# A minibinder for a nuclear transport factor 2 family protein

The target, a nuclear transport factor 2 family protein from Bacteroidota (possibly one domain of it): MSGIINAMDRISLFFESYTRALETFDTKLMAQHFTLPAVMMSDDSTTVFNEASVLEGLFNQGVGFYKQHGIMHARPEIWSKKQLSPRIAKVKINWQYYNTANQPLYNCDDHYILKLDKQNEWKIQTVISSNEKQRLEAWLAKKTA

The starting minibinder, 86 residues long: NLAEKKASDKYVKLIFKQLRKNVSSKVVEQFRKKFEKYQKEHPGMKKADAVNDAFLIFPEETPKSPGGKETYFKLIYAFIFQMPGR

Predicted complex (target, then binder):
Amino acid sequence: MSGIINAMDRISLFFESYTRALETFDTKLMAQHFTLPAVMMSDDSTTVFNEASVLEGLFNQGVGFYKQHGIMHARPEIWSKKQLSPRIAKVKINWQYYNTANQPLYNCDDHYILKLDKQNEWKIQTVISSNEKQRLEAWLAKKTA
Amino acid sequence: NLAEKKASDKYVKLIFKQLRKNVSSKVVEQFRKKFEKYQKEHPGMKKADAVNDAFLIFPEETPKSPGGKETYFKLIYAFIFQMPGR
């Protein structure tokens, strides 16, 4: 089955799967979308994760925060994708976030480096956050104003 | 079990490493005290769970002043925005 569809064409399915993990708050399933070592990068820092259980811990913190602030649904939009080498792709995603009533809250842009694993399934190796800090801060400031 | 305890310890170390990078030593110490108090109030709770809970109830998360807001946003970054696109 997986050999019928070009790997680049499966990137949308990968982010649909990752989005389902996010929306069900399934932190183990979120972590399974990553290959180790995983790298998370922004202007302020770079962090390397060598263990799935450490990633799960961070995802549990994120889930708690998002639930506390009513961030309940996410919609990814692929703004660009490019194959860098036979097993590596770069993808730019706009994430739109919504509350339980499907009202938009904020959006942000992330870049992903994806790698095919031994089973030819896409996994996230690197996440680059370009503006989520600014977007979330602006939204939270409006909530408390 | 031992593997879960080891992972919990590593997670807490990562959180404090991130805090020290992002907020003043005064704020780190205030958070550490809240975390330790929370652990005492919830014996048997895993450290990873306790540090996450302490963050969610930390008094500076909803600031009434500009300095408090900046501290709250830096704490969010220490815990959340070093994470993948969510």

The target site combines nonpolar residues, such as F49, L58 and F65, with polar ones, such as Q61, and the charged E132, K133 and E137. Every structure and binding effect described here is predicted by computation, not measured. Each mutant is made from the running best, initially the starting design, and compared with it. Mutations always refer to the binder.

## The binder's helices and tail

L56->N alters helix 3 and P84->L the tail loop. The starting design has no reliable pose, so the old contacts are unknown. Might this mutant be expected to bind more poorly?

Yes, poorer binding is expected. Its pose is also uncertain, leaving no contacts to explain the result.

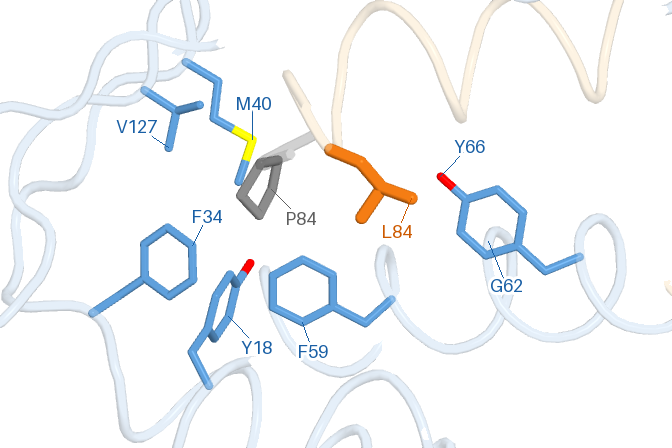
P84->L is shown with the old side chain gray, the new one orange, and target residues including F34, M40 and F59 blue. Dashes in these pictures mark polar contacts in a single prediction; only those that persist from model to model count as bonds in the text.

I15->E puts an acid in place of a nonpolar helix 1 residue whose contacts are likewise unknown. What consequence does it have for binding?

Predicted binding becomes weaker. Again the binder cannot be placed reliably, and the cause stays open.

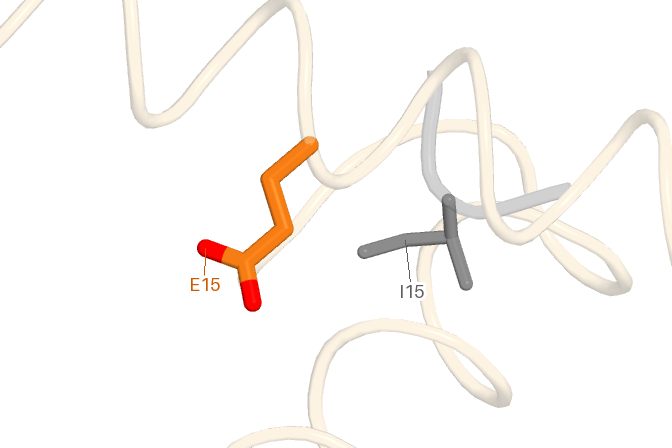
I15->E is shown with the old binder laid onto the new pose and no target residue close enough to draw.

L14->F enlarges the neighboring side chain, also without known partners. If you tried it, what would you anticipate?

An improvement is predicted, and this mutant becomes the running best. The binder now has a credible pose, with F14 against target T47, F49, V54 and L58. The broad ring probably covers this mostly nonpolar patch better than leucine can.

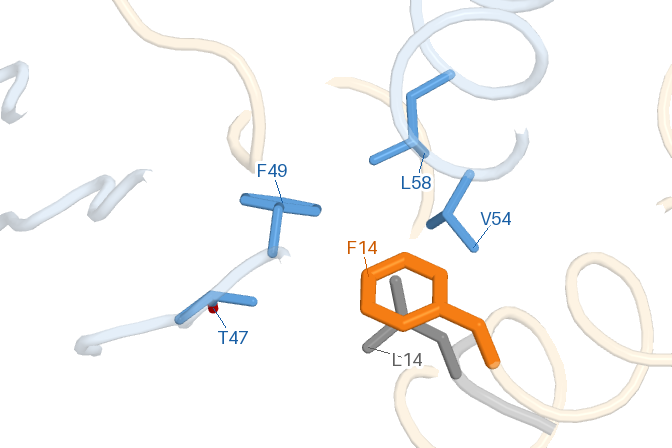
L14->F is shown with target T47, F49, V54 and L58.

## Around target Q61 and the nearby strand

N52->Q lengthens a helix 3 residue that hydrogen-bonds to target Q61 and the G57 backbone. F81->R replaces a helix 4 ring resting on target E132, K133 and L136. Is the pair a gain, a loss or neutral?

It is a large predicted loss, and the pose becomes uncertain. Glutamine may overshoot the hydrogen bonds, or arginine may be repelled by target K133; the two effects cannot be separated.

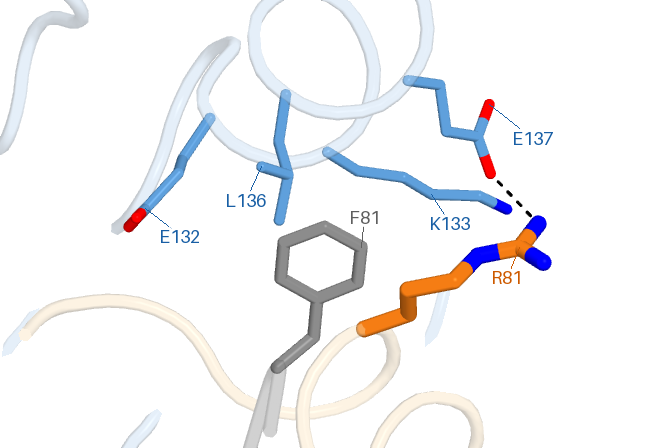
F81->R is shown with target E132, K133, L136 and E137.

L56->N now comes alone. The leucine lies against target G64 and F65, with a backbone hydrogen bond to Q68. Should poorer binding be expected?

Yes, it should bind less well. N56 only grazes target Q61. Binder Y72 and M83 lose contact with target H69 and L58, respectively, though binder G85 gains a backbone hydrogen bond to target Y112. A polar amide is probably a poor cover for target F65.

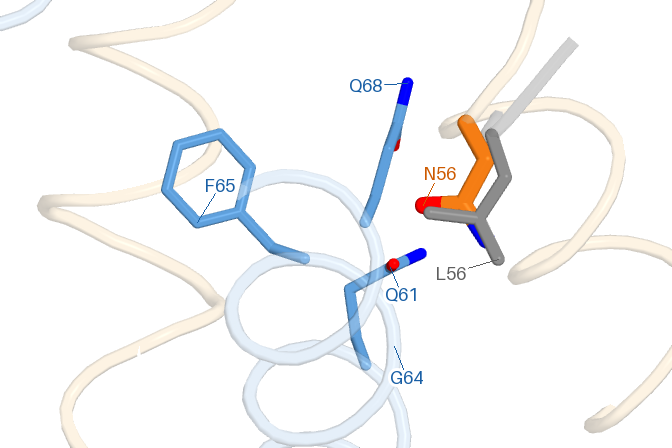
L56->N is shown with target Q61, G64, F65 and Q68.

F79->D replaces a helix 4 ring that leans on target Q61. What does this do to binding?

Computed binding weakens. D79 hydrogen-bonds to target S45, but the pose shifts, binder I80 leaves target F65, and hydrogen bonds to target Q68 and H69 disappear. The new polar contact apparently cannot repay the disruption.

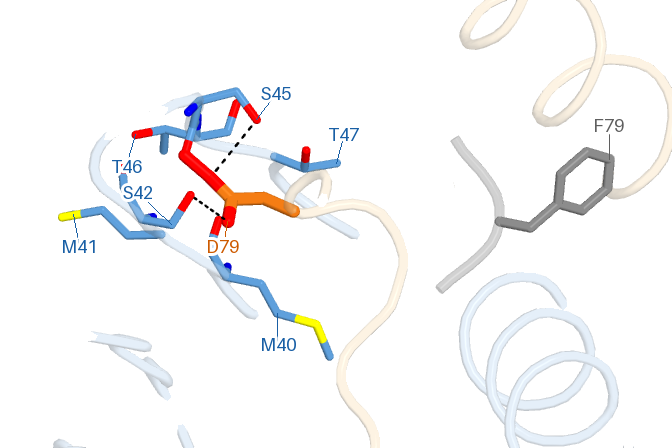
F79->D is shown near target M40, S45 and T47, with the old binder laid onto the new pose.

Q18->R changes a helix 1 residue that just brushes target T47. What outcome would you anticipate?

Essentially no change is predicted, and the mutation is not kept. R18 hydrogen-bonds to target T47, and binder P84 gains a backbone hydrogen bond to target Y18. Contacts lost at target L58 and H69 may cancel those additions.

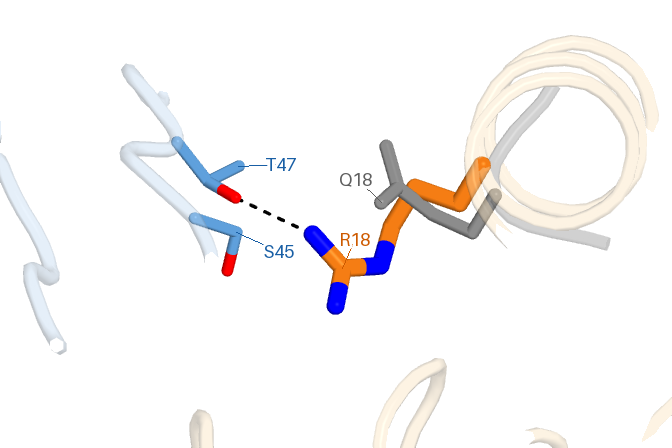
Q18->R is shown with target S45 and T47.

## The tail beside target Y66 and Y97

L56->Y enlarges the leucine on target G64 and F65. R86->N shortens the terminal residue, which touches target L22 and Y66 and makes a backbone hydrogen bond to Y97. Gain, loss or neutral?

The prediction is a loss, with no dependable pose. Crowding by the tyrosine and lost reach in the tail are both plausible causes.

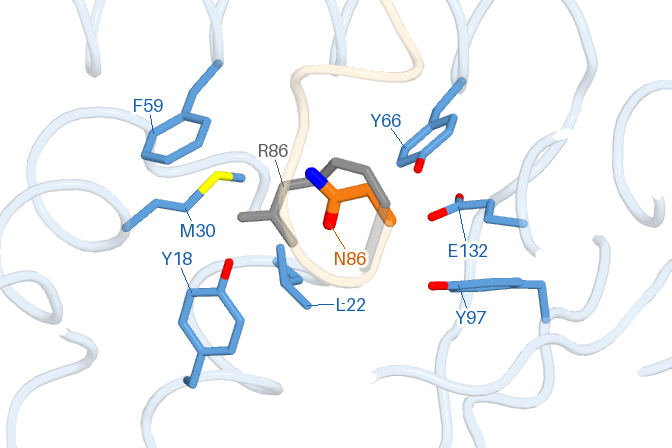
R86->N is shown with target residues including L22, Y66, Y97 and E132.

R86->Y replaces that same arginine, while A7->Q enlarges a helix 1 residue that scarcely reaches target S53. Might this mutant bind more poorly?

Yes, weaker binding is expected, and the pose is again unresolved. Both mutants lacking R86 fare worse, which suggests that the arginine is useful, although neither changes it alone.

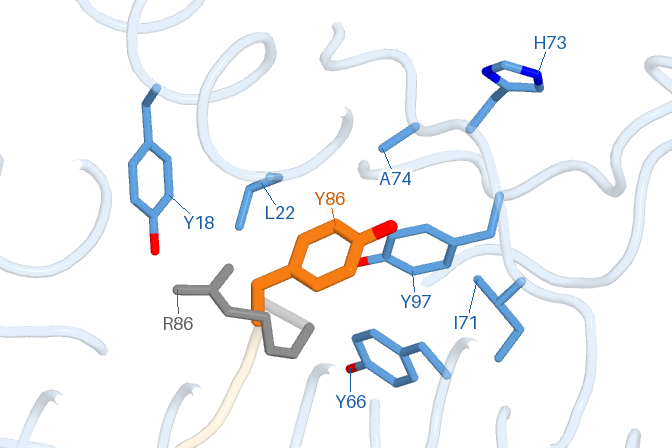
R86->Y is shown with target residues including Y18, L22, Y66 and Y97.

F81->G removes the ring on target E132, K133 and L136. G85->F adds one where the tail makes backbone hydrogen bonds to target Y97, D110 and E132. What follows for binding?

Predicted binding stays about the same, so the running best stands. G81 has no lasting contact, while F85 meets target Y66, I71 and Y97 and keeps the bond to Y97. Binder R86 stops packing against target Y66. Gains and losses may offset each other.

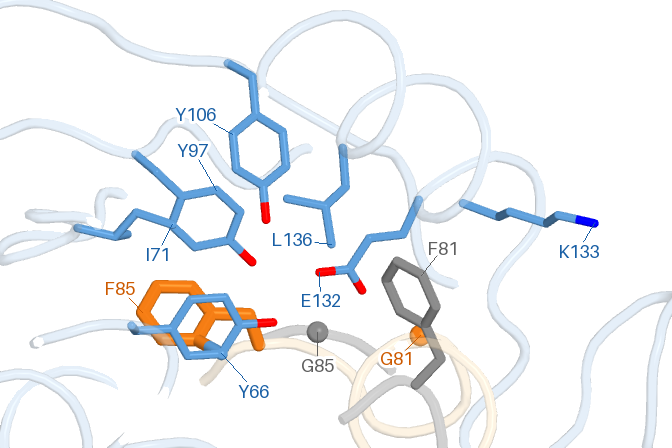
G85->F and F81->G are shown with target residues including Y66, I71, Y97, K133 and L136.

## The target helices bearing F65 and K133

P59->L replaces a helix 3 proline that makes no consistent contact with the target. If you tried it, what would you expect?

A large improvement is predicted, making this the running best. L59 reaches target F65, and removing proline may also steady the helix by restoring a backbone NH. These benefits seem to outweigh lost hydrogen bonds to target Q68 and H69 and lost packing between binder M83 and target L58.

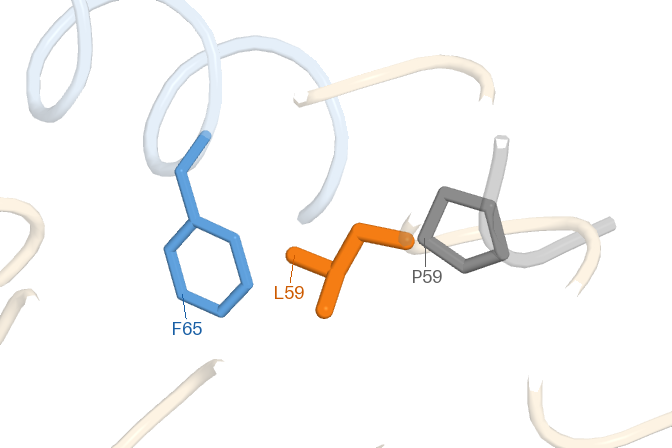
P59->L is shown with target F65.

Y77->R replaces a helix 4 ring lying along target K133. Would you call it a gain, a loss or neutral?

It is a computed loss, even though R77 forms a salt bridge with target E137 and a backbone hydrogen bond to K133. Placing a positive charge near that lysine may cost more than the bridge returns.

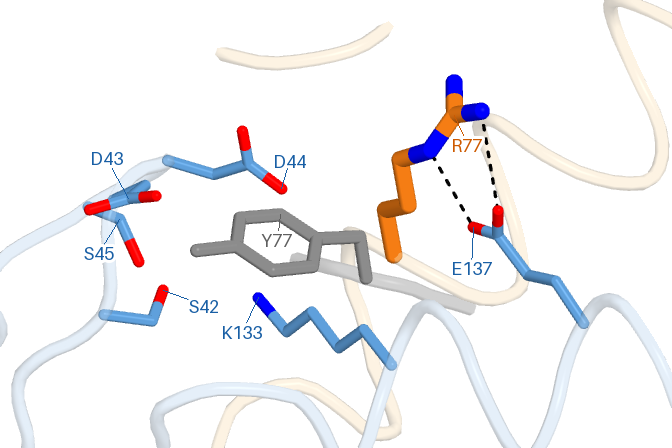
Y77->R is shown with target residues including D44, K133 and E137.

Y77->D puts an acid in place of the same ring beside target K133. It comes with F79->I, at a residue that now only skims target L58 and Q61. Is poorer binding to be expected?

No, this mutant should bind better, and both mutations carry forward. D77 forms a salt bridge with target K133, despite the like charge of E137 nearby. I79 remains peripheral, but binder Q82, M83 and P84 gain contacts with target S45, L58 and F49, respectively. Charge pairing and a better seated tail may both help; neither mutation can claim the credit alone.

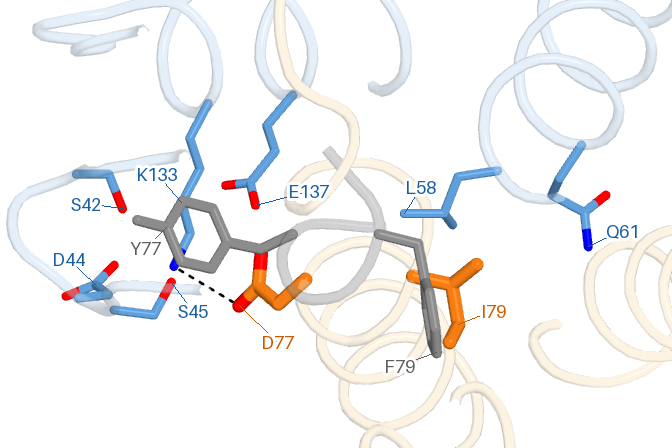
Y77->D and F79->I are shown with target residues including L58, Q61, K133 and E137.

## Binder helix 1 and the edges of the site

K17->D reverses the charge of a helix 1 residue with no regular partner on the target. What consequence does it have?

Essentially none is predicted, and K17 stays. D17 also makes no sustained contact, which probably explains the tolerance.

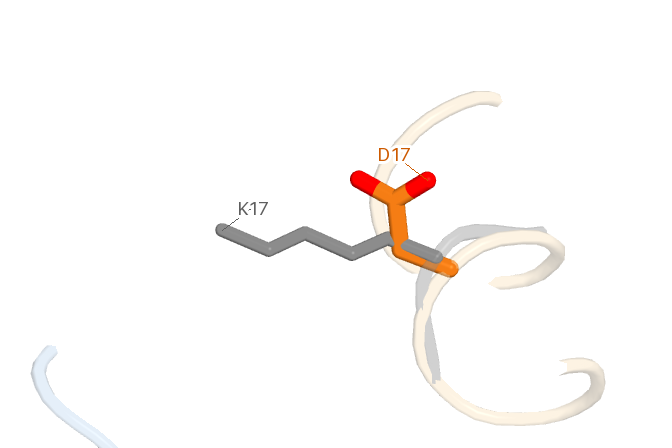
K17->D is shown with no target residue close enough to draw.

Y11->T shrinks a helix 1 residue that covers target V54, G57 and L58 and hydrogen-bonds to the G57 backbone. E60->H changes a helix 3 residue in faint contact with target Q68. What would you anticipate?

A steep decline is predicted. T11 keeps only the packing against target G57, H60 stays marginal, and binder I79 settles onto target Q61. Losing the tyrosine's ring and hydrogen bond is the likelier cause, though it is not tested alone.

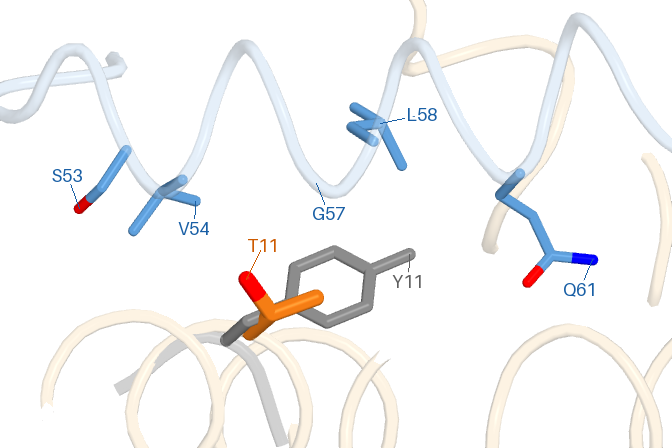
Y11->T is shown with target S53, V54, G57, L58 and Q61.

A7->G trims the residue grazing target S53, and F81->L replaces the ring now touching target E132, K133, L136 and E137. Is this a gain, a loss or neutral?

It is a predicted gain, and both mutations are kept. L81 still meets target E132, K133 and L136, and binder P84 gains target M40. Binder D77 loses its packing against target K133 but retains the salt bridge. The smaller leucine may let the tail settle, although the glycine could contribute too.

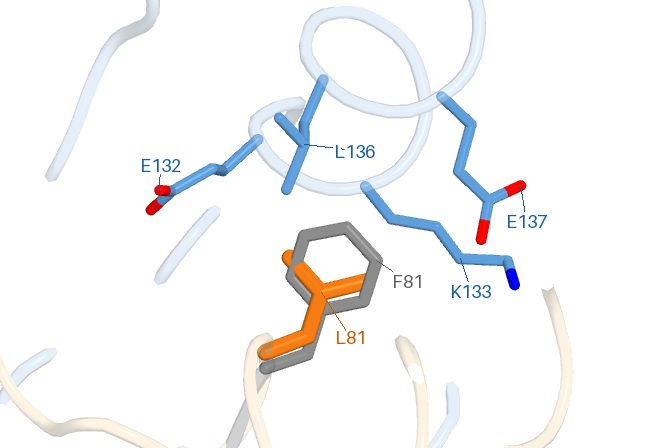
F81->L is shown with target E132, K133, L136 and E137.

## The whole interface

The best design overall carries A7->G, L14->F, P59->L, Y77->D, F79->I and F81->L. It has a confidently modelled interface and is predicted to bind far better than the start.

Its sequence: NLAEKKGSDKYVKFIFKQLRKNVSSKVVEQFRKKFEKYQKEHPGMKKADAVNDAFLIFLEETPKSPGGKETYFKLIDAIILQMPGR

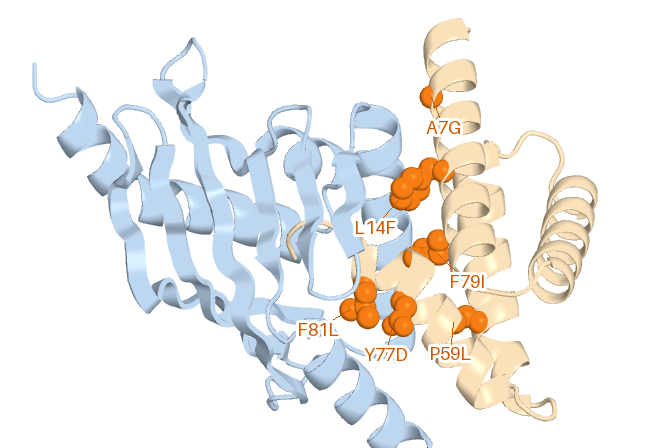
The final complex is shown with the target pale blue, the binder pale orange, and side chains that differ from the start as orange spheres.

The predictions favor covering the target's nonpolar patches: aromatic rings at binder positions 11 and 14 over target V54 and L58, and leucines at 56 and 59 against target F65. Of the retained mutations, only L14->F and P59->L show their benefit in isolation. In the tail, binder M83 and P84 sit among the hydrophobic residues around target F59.

The favored design also keeps binder N52 for hydrogen bonds to target G57 and Q61, R86 beside target Y66 and E132, an acid at 77 facing target K133, and aliphatic side chains at 79 and 81. These preferences rest on paired mutations and are less certain.

The predictions argue against asparagine at binder position 56, proline at 59, arginine at 77, acids at 15 or 79, and probably a small residue at 11 or arginine at 81. They do not reliably reward an added hydrogen bond or salt bridge, especially when existing packing is given up.